Interviewer: The target is a cupin domain-containing protein from a Deltaproteobacteria bacterium: MQFCRIYTGGDGKSYFEELDQREGSKFFLTSLAVKALIFKNDMNREDLHRWHTAPRRQWCITLSGSVEIGVGDGTVRTFGPGDVFLAEDVTGQGHTAKPKNWIRAFGHLE

The starting binder is an antibody Fv: VH: EVQLVESGGGLVQPGGSLRLSCAASEFTIRGDEMSWVRQAPGKGLEWVSVIKSDDSTYYADSVKGRFTISRDNSKNTLYLQMNSLRAEDTGVYYCARLHGDLLKYWGQGTLVTVSS VL: DIQMTQSPSSLSASVGDRVTITCQASQDVSIFLNWYQQKPGKAPKLLIFDIDTLQTGVPSRFSASGSGTDFTFTISSLQPEDIATYYCHQNLNEVTTFGQGTRLEIK

Here is the predicted structure of the unmutated complex.
């Protein structure tokens, strides 16, 4: 399972950071508050291919299909069903997203 | 730095038509989500219309059937076609860019005056 | 369309005062309630979104709370630069609406 966050570095570029998925770690066996759970179908979203910031801090869980996420250091990762990322790059250059029949759940953070 | 510049405002008689433009820079409007918001003199903000990423459009009840939001991706420009104008349509018209369904980037507005 | 009712319509306060503005929605808007500031002659500016999250660069003296249909916006210690009109805004669906605004003045 991919379990990472996307954040803005000191240079204004986005980066991936691995999140700890061991049992008992911060995100496992700990309740996580979200303001809302939202389901989206992004099959027709061309605007995501361009560089953009996260609109807010949010969890993203891929339910079906996939998305290819590119970040500022040139790293590209593909997230499929069951993969999770926390989008926290609300400033700076942001990331690119290339969905392929992508159905996802968002958890909006505060 | 996102920049939005409205133009096309002016004086028009009741029943007339006017087309507003919003030139976008530093981002591409293709597939983006954008809105018009207006403000009558001395009054509050009134949301007018949105164009969504899939080109679906939505309107406030007060303008439905009379106003049309559209875009020209080759000119990177948003439009508001206003037909059958009324005195109550008088105001400053702002274009705005949405990010995460929030009106985050605003132009400086263009004045529309509808009077005899 | 969802109706948003702000109170008061206008407000006069002194520098350093705590200022409170309320907003009531005609139906439950979940978390989709935001606050905008508009200074005279300027375009509006997003201050607070998703009930209580401050937009980047917004001073910590601004805060908000609420749920469902009843929402509150607060300036903890009023500053001269806070002279503006404040609007609540709901974005539950594609058709969104503003409150009528609250004009804030300094005594």
């Amino acid at each position: 399972m991919q379990f990472c966050r996307i954040y803005t570095g000191g240079d204004g570029k986005s980066y991936f950071e691995e999140l700890d998925q061991r049992e008992g770690s911060k995100f496992f066996l700990t309740s996580l508050a979200v303001k809302a759970l939202i389901f989206k179908n992004d099959m027709n979203r061309e605007d995501l291919h361009r560089w953009h910031t996260a609109p807010r801090r949010q969890w993203c869980i891929t339910l079906s299909g996939s998305v290819e996420i590119g970040v500022g250091d040139g790293t590209v990762r593909t997230f499929g069903p069951g993969d999770v990322f926390l989008a926290e790059d609300v400033t700076g250059q942001g990331h690119t997203a290339k969905p392929k029949n992508w159905i996802r759940a968002f958890g909006h953070l505060e | 730095e996102v920049q939005l510049v409205e133009s096309g405002g002016g004086l028009v008689q009741p029943g007339g038509s006017l087309r507003l433009s919003c030139a976008a820079s530093e981002f591409t409007i293709r597939g983006d989500e954008m809105s018009w918001v207006r403000q009558a003199p001395g009054k509050g903000l009134e949301w007018v219309s949105v164009i969504k990423s899939d080109d679906s459009t939505y309107y406030a009840d007060s303008v439905k059937g009379r106003f049309t939001i559209s875009r020209d991706n080759s000119k990177n420009t948003l439009y508001l076609q206003m037909n059958s104008l009324r005195a109550e349509d008088t105001g400053v018209y702002y274009c705005a860019r949405l990010h995460g369904d929030l009106l985050k980037y605003w132009g400086q507005g263009t004045l529309v005056t509808v009077s005899s | 369309d969802i109706q948003m009712t702000q109170s008061p319509s206008s407000l006069s306060a002194s520098v350093g005062d705590r200022v409170t503005i309320t907003c009531q929605a005609s139906q439950d808007v979940s978390i989709f309630l935001n606050w905008y500031q508009q200074k005279p002659g300027k375009a509006p500016k997003l201050l607070i979104f998703d009930i209580d999250t401050l937009q980047t660069g917004v001073p910590s003296r601004f805060s908000a709370s609420g749920s469902g249909t009843d929402f509150t916006f607060t300036i903890s210690s009023l500053q001269p630069e806070d002279i503006a009109t404040y609007y609540c805004h709901q974005n539950l669906n594609e058709v969104t609406t503003f409150g009528q605004g609250t004009r804030l003045e300094i005594k």

Where do they meet?

Designer: VH faces the target's Arg45 to Arg56 stretch, mostly loop, while VL covers the strand carrying Lys35, Ala36 and Ile38 and also reaches Arg56. Every structure and change in binding here is computed, not measured. Binder residues are marked VH or VL and numbered sequentially along each chain; the others belong to the target.

Interviewer: VH Asp32 sits near the like-charged Asp47, and VH His99 rests against Thr53 and Pro55, hydrogen bonding to the Thr53 backbone. Does VH Asp32Glu/His99Ala give better affinity than the starting design has?

Designer: No, poorer predicted affinity, with no reliable pose. Glutamate probably keeps the repulsion while alanine gives up the histidine's contacts, though their effects can't be separated.

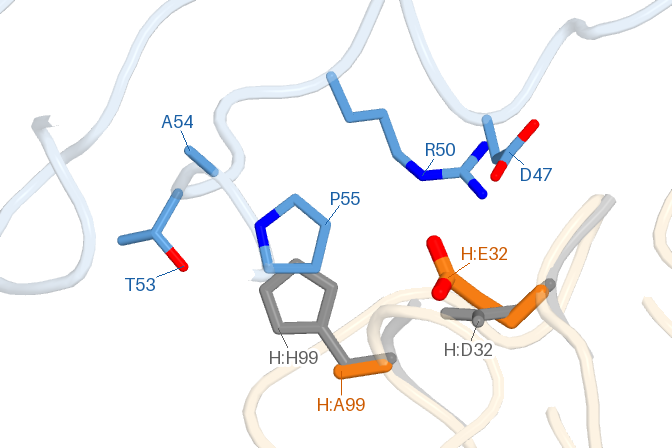
VH Asp32Glu/His99Ala is laid onto the earlier pose, with old side chains gray, new ones orange, and target residues, including Asp47, Thr53 and Pro55, blue. Each close-up shows one of several predicted models, with close polar atoms joined by dashes; only those that persist from model to model count as bonds in the text.

Interviewer: VH Ser53 hydrogen bonds to Arg45, and framework residue VL Phe49 grazes Lys35 and Arg56. How does binding shift, if at all, with VH Ser53Leu and VL Phe49Leu?

Designer: It shifts downward in the prediction, and the placement is uncertain. Losing the serine hydroxyl beside Arg45 could matter, as could losing the aromatic ring.

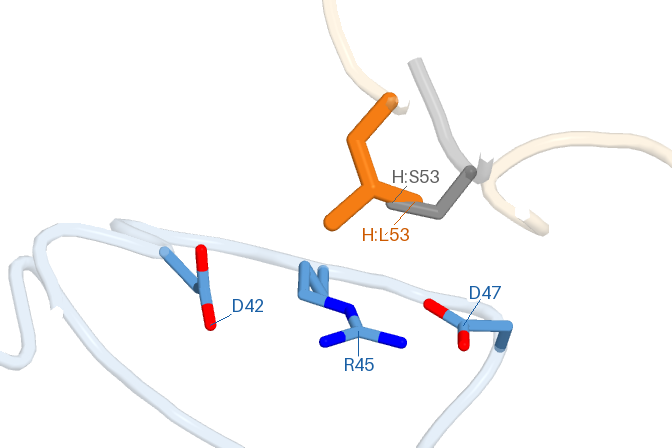
VH Ser53Leu is shown with target Asp42, Arg45 and Asp47.

Interviewer: VL Thr53 hydrogen bonds to Lys35. Would ordering VL Thr53Lys give me a better binder?

Designer: No, a worse one is expected. No clear pose emerges, but replacing a hydrogen bond partner with a positive charge plausibly repels Lys35.

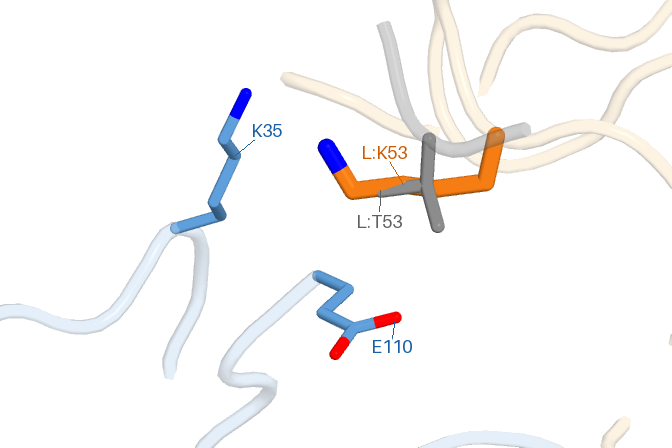
VL Thr53Lys is shown with target Lys35 and Glu110.

Interviewer: VH Gly100, in CDR-H3, makes a backbone hydrogen bond to Arg56. Do you estimate that VH Gly100Ala strengthens, weakens or preserves binding?

Designer: Weakens, by this estimate, leaving the pose unresolved. The bond may depend on a backbone shape or close approach that only glycine allows.

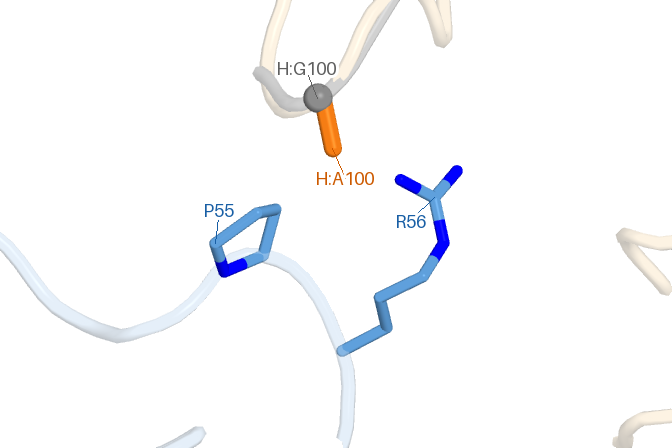
VH Gly100Ala is laid onto the earlier pose beside target Pro55 and Arg56.

Interviewer: VH Arg30 hydrogen bonds through its backbone to Arg50, while VL Ile51 has no lasting target contact. Is VH Arg30Ser with VL Ile51Ala favourable?

Designer: No, it is predicted to be unfavourable. Without a trustworthy pose, the contacts don't explain why, and neither mutation can be blamed alone.

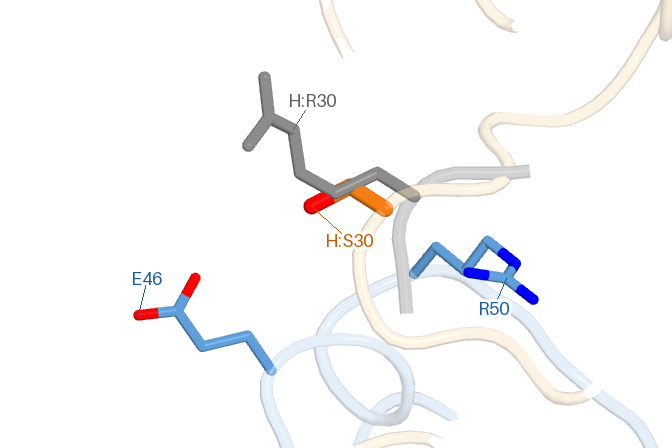
VH Arg30Ser is shown with target Glu46 and Arg50.

Interviewer: In CDR-H1, VH Ile29 makes no consistent contact, and VH Asp32 still faces Asp47. Does VH Ile29Leu/Asp32Ala give better affinity?

Designer: Yes, far better predicted affinity, so this mutant becomes the incumbent, the design we build on. VH Ala32 nestles against Asp47, while VH Leu29 has no steady partner. VH Thr28 leaves Arg50 for Glu46, and VH Arg30 meets Glu46 and bonds backbone to backbone with Asp47, although VH His99 loses its packing against Thr53. Removing a negative charge likely lets the loop settle on this acidic pair, but the leucine may contribute.

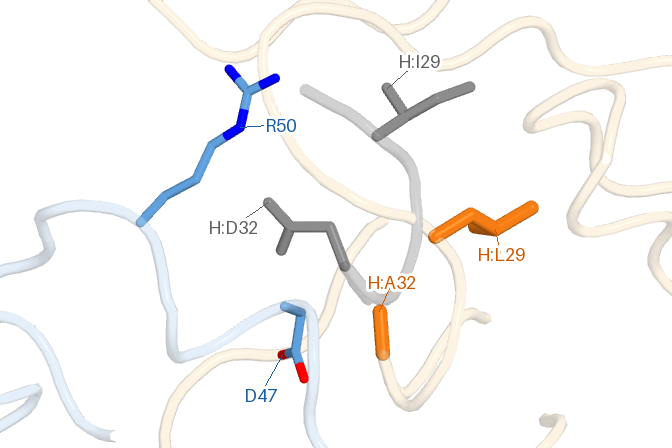
VH Ile29Leu/Asp32Ala is shown with target Asp47 and Arg50.

Interviewer: VL Phe32 lies against Ile38. How does binding shift with VL Phe32Tyr?

Designer: Sharply downward, as computed. The tyrosine only brushes Ala36 and Ile38. Its hydroxyl may suit this nonpolar patch poorly, outweighing the loss of a like-charge approach between VH Lys52 and Lys40.

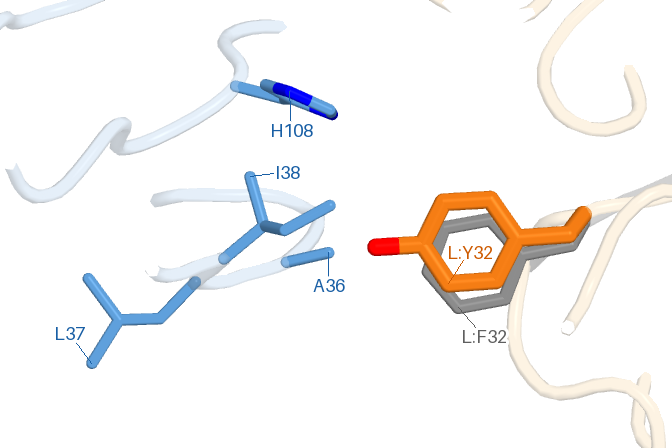
VL Phe32Tyr is shown with target Ala36, Ile38 and His108.

Interviewer: VH Arg30 now forms a salt bridge with Glu46, VH Ser53 touches Arg45, VH Gly100 bonds to Arg56, and VH Leu102 skims that arginine. Would ordering VH Arg30Lys/Ser53Gly/Gly100Arg/Leu102Phe give me a better binder?

Designer: No, a far worse one is predicted, with no dependable pose. A bulky positive residue replacing glycine beside Arg56 is a likely culprit, though any of the four could contribute.

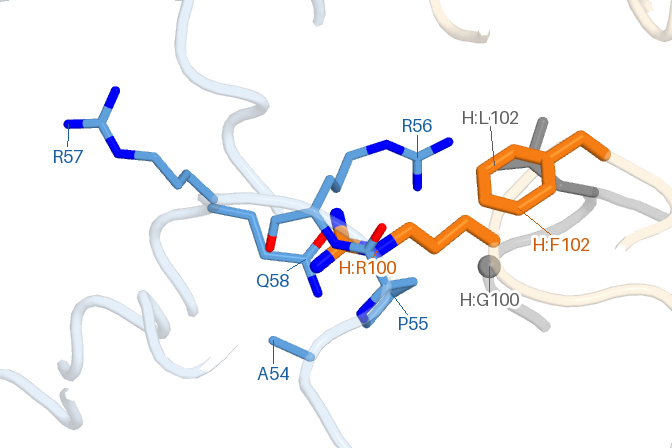
VH Gly100Arg/Leu102Phe is laid onto the earlier pose beside target Pro55, Arg56 and Arg57.

Interviewer: Take VH Arg30 and VH Leu102 again, plus VL Thr56, which touches Thr91, and VL Asn91, which has no steady contact. What is your estimate for VH Arg30Ser/Leu102Met with VL Thr56Tyr/Asn91Gln?

Designer: It strengthens predicted binding, and all four enter the incumbent. VH Ser30 trades the Glu46 salt bridge for a hydrogen bond and keeps the backbone bond to Asp47. VH Met102 lies against Pro55, VL Tyr56 rests on Thr91, and VL Gln91 remains uninvolved. Elsewhere, VH Thr28 gains contact with Asp47 and VL Ile31 with Lys35, while VH Lys52 no longer sits near Lys40.

Flexible, nonpolar methionine plausibly suits the proline ring, but no mutation is isolated. VH Arg30Ser also appears in an earlier losing mutant, so its companions or the repositioned loop probably matter.

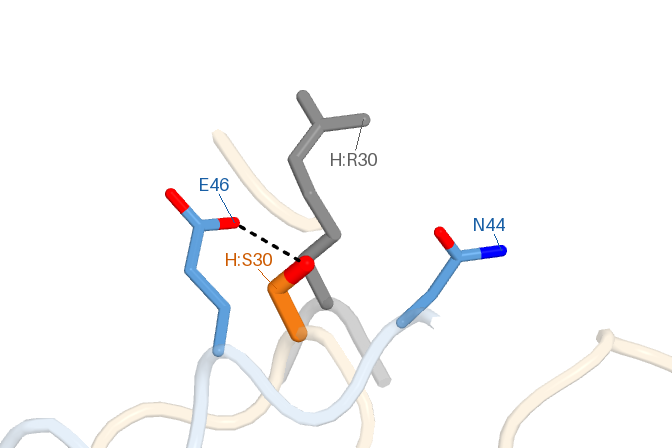
VH Arg30Ser is shown with target Asn44 and Glu46.

Interviewer: VH Gly31 makes a backbone hydrogen bond to Arg45, and VL Phe32 still covers Ile38. Is VH Gly31Asp with VL Phe32Met favourable?

Designer: No, strongly unfavourable in the prediction, with the placement in doubt. Aspartate returns negative charge to the loop facing Glu46 and Asp47, and methionine lacks the flat ring; either could hurt.

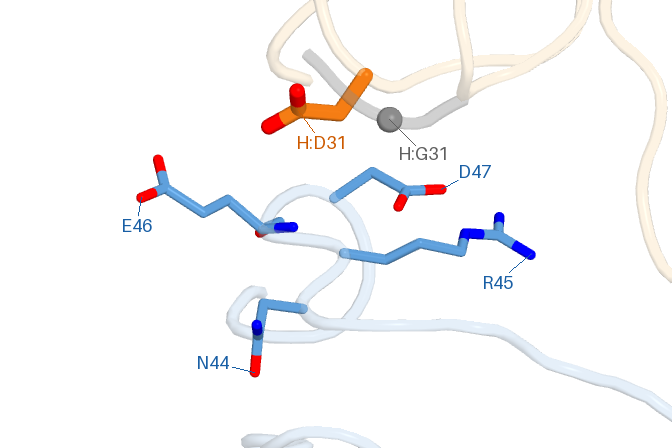
VH Gly31Asp is shown with target Arg45, Glu46 and Asp47.

Interviewer: VL Asp52 forms a salt bridge with Lys35. Does VL Asp52Glu give better affinity than the incumbent has?

Designer: No, poorer computed affinity. The bridge survives, so the contacts don't explain it. Perhaps the longer side chain costs more to hold still.

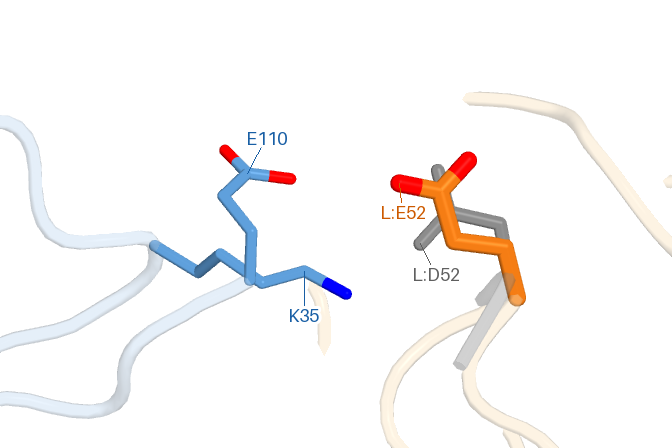
VL Asp52Glu is shown with target Lys35 and Glu110.

Interviewer: VH His99 touches His52 and Pro55 and bonds to the Thr53 backbone, while VH Met102 also meets Pro55. How does binding shift with VH His99Tyr/Met102Trp?

Designer: Predicted binding drops steeply, and no convincing pose emerges. Two larger rings may crowd this target loop and sacrifice the histidine's hydrogen bond.

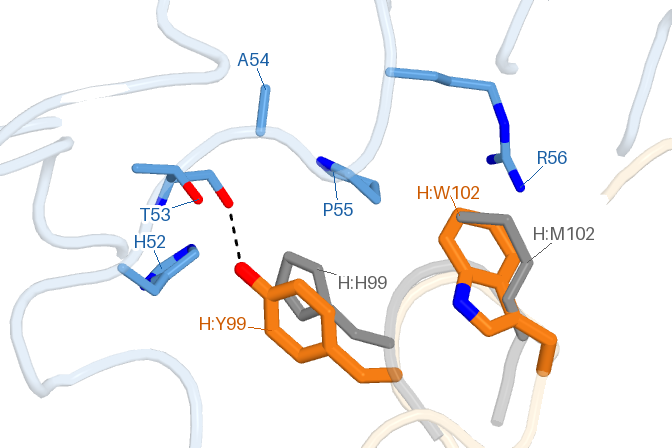
VH His99Tyr/Met102Trp is shown with target His52, Thr53 and Pro55.

Interviewer: VH Phe27 grazes Arg50, VH Ala32 touches Asp47, VH Asp101 forms a salt bridge with Lys40, and VL Tyr56 meets Thr91. Would ordering VH Phe27Tyr/Ala32Val/Asp101Tyr with VL Tyr56Gly give me a better binder?

Designer: No, a much worse one is expected, and its pose is unclear. Giving up the Lys40 salt bridge and the Thr91 packing could both be costly.

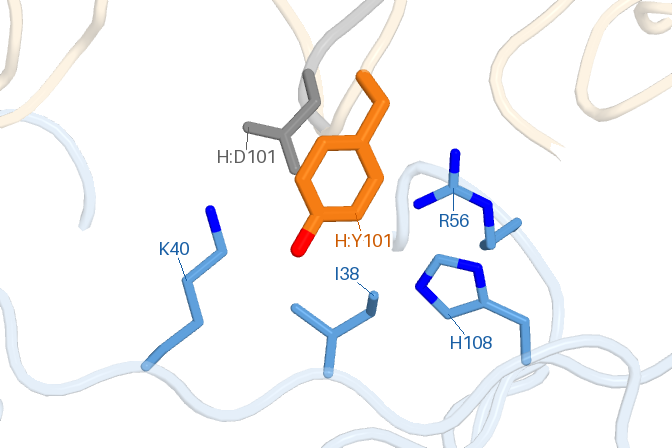
VH Asp101Tyr is laid onto the earlier pose beside target Ile38, Lys40 and Arg56.

Interviewer: VL Phe49 now leans on Arg56, and VH Ala32, VH Gly100 and VL Tyr56 keep their partners Asp47, Arg56 and Thr91. Does VH Ala32Leu/Gly100Ser with VL Phe49Tyr/Tyr56Lys strengthen, weaken or preserve binding?

Designer: Weakens it greatly, by this estimate. With no firm pose, I can only suspect crowding at Asp47 and around Arg56.

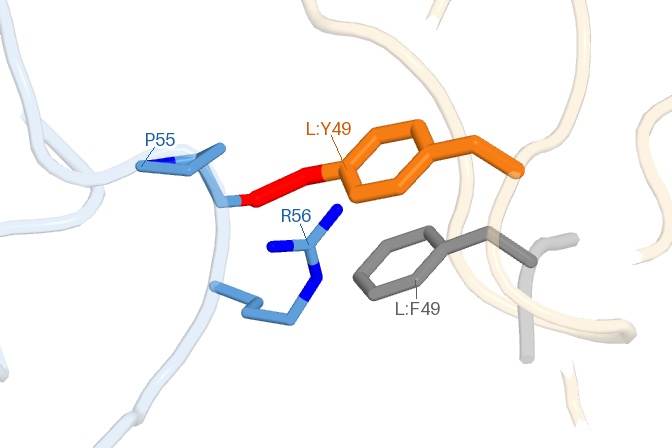
VL Phe49Tyr is shown with target Pro55 and Arg56.

Interviewer: VL Asp50 forms a salt bridge with Arg56 and a backbone hydrogen bond to Lys35. VH Ala32, VH Gly100 and VH Met102 meet Asp47, Arg56 and Pro55. Is VH Ala32Lys/Gly100Glu/Met102Leu with VL Asp50Trp favourable?

Designer: No, highly unfavourable as modelled, with no settled placement. The new charges look complementary to Asp47 and Arg56, but added bulk and the lost salt bridge may overwhelm any attraction.

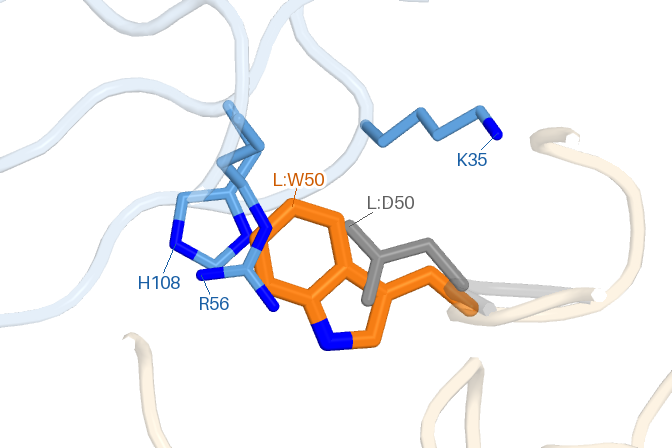
VL Asp50Trp is laid onto the earlier pose beside target Lys35, Arg56 and His108.

Interviewer: VL Ile31, in CDR-L1, presses against Lys35 and Ala36. Does VL Ile31Val give better affinity?

Designer: Yes, better predicted affinity, and the mutation is kept. Valine only skims those residues, so the contacts don't account for the gain. A smaller side chain might let its neighbours seat more comfortably.

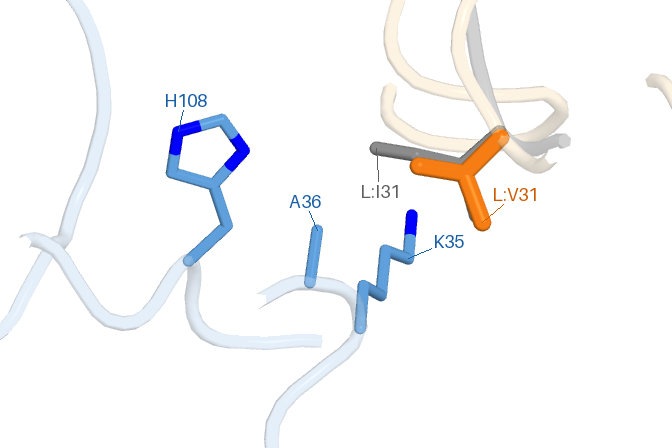
VL Ile31Val is shown with target Lys35, Ala36 and His108.

Interviewer: Which design comes out best overall?

Designer: The one carrying VH Ile29Leu/Arg30Ser/Asp32Ala/Leu102Met and VL Ile31Val/Thr56Tyr/Asn91Gln: VH: EVQLVESGGGLVQPGGSLRLSCAASEFTLSGAEMSWVRQAPGKGLEWVSVIKSDDSTYYADSVKGRFTISRDNSKNTLYLQMNSLRAEDTGVYYCARLHGDMLKYWGQGTLVTVSS VL: DIQMTQSPSSLSASVGDRVTITCQASQDVSVFLNWYQQKPGKAPKLLIFDIDTLQYGVPSRFSASGSGTDFTFTISSLQPEDIATYYCHQQLNEVTTFGQGTRLEIK

It is predicted to bind far better than the start, with moderate confidence in the modelled interface.

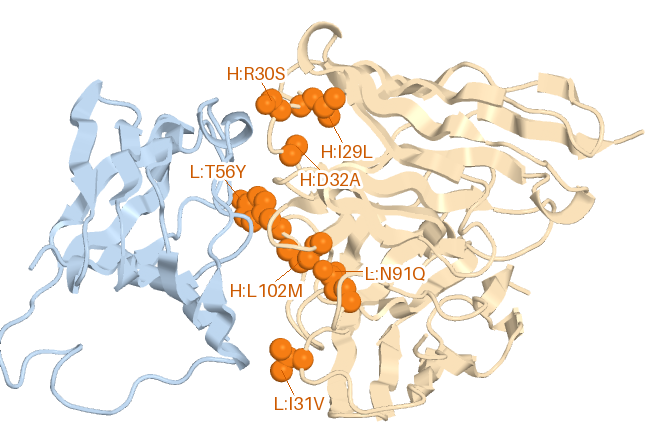
The final complex shows the target in pale blue, the binder in pale orange, and side chains that differ from the start as orange spheres.

Interviewer: What does this target want from a binder?

Designer: Opposite Arg45, Glu46 and Asp47, the predictions favour small, uncharged residues, VH Ser30, VH Gly31 and VH Ala32, with VH Arg97 supplying a salt bridge to Asp47. For the basic residues they favour aspartates: VH Asp101 for Lys40, VL Asp50 for Arg56, and VL Asp52 for Lys35, which also hydrogen bonds to VL Thr53. Along the Thr53 to Arg56 loop they favour VH His99, VH Gly100 and VH Met102, with VL Phe49 against Arg56. The strand suits VL Phe32 on Ile38, beside a compact VL Val31.

Single mutations argue against alanine at VH 100, tyrosine at VL 32, glutamate at VL 52 and lysine at VL 53. Less directly, the combined mutants suggest avoiding acids at VH 31 and 32, bulk at VH 32 and 100, larger rings around Pro55, and loss of the salt bridges to Lys40 and Arg56.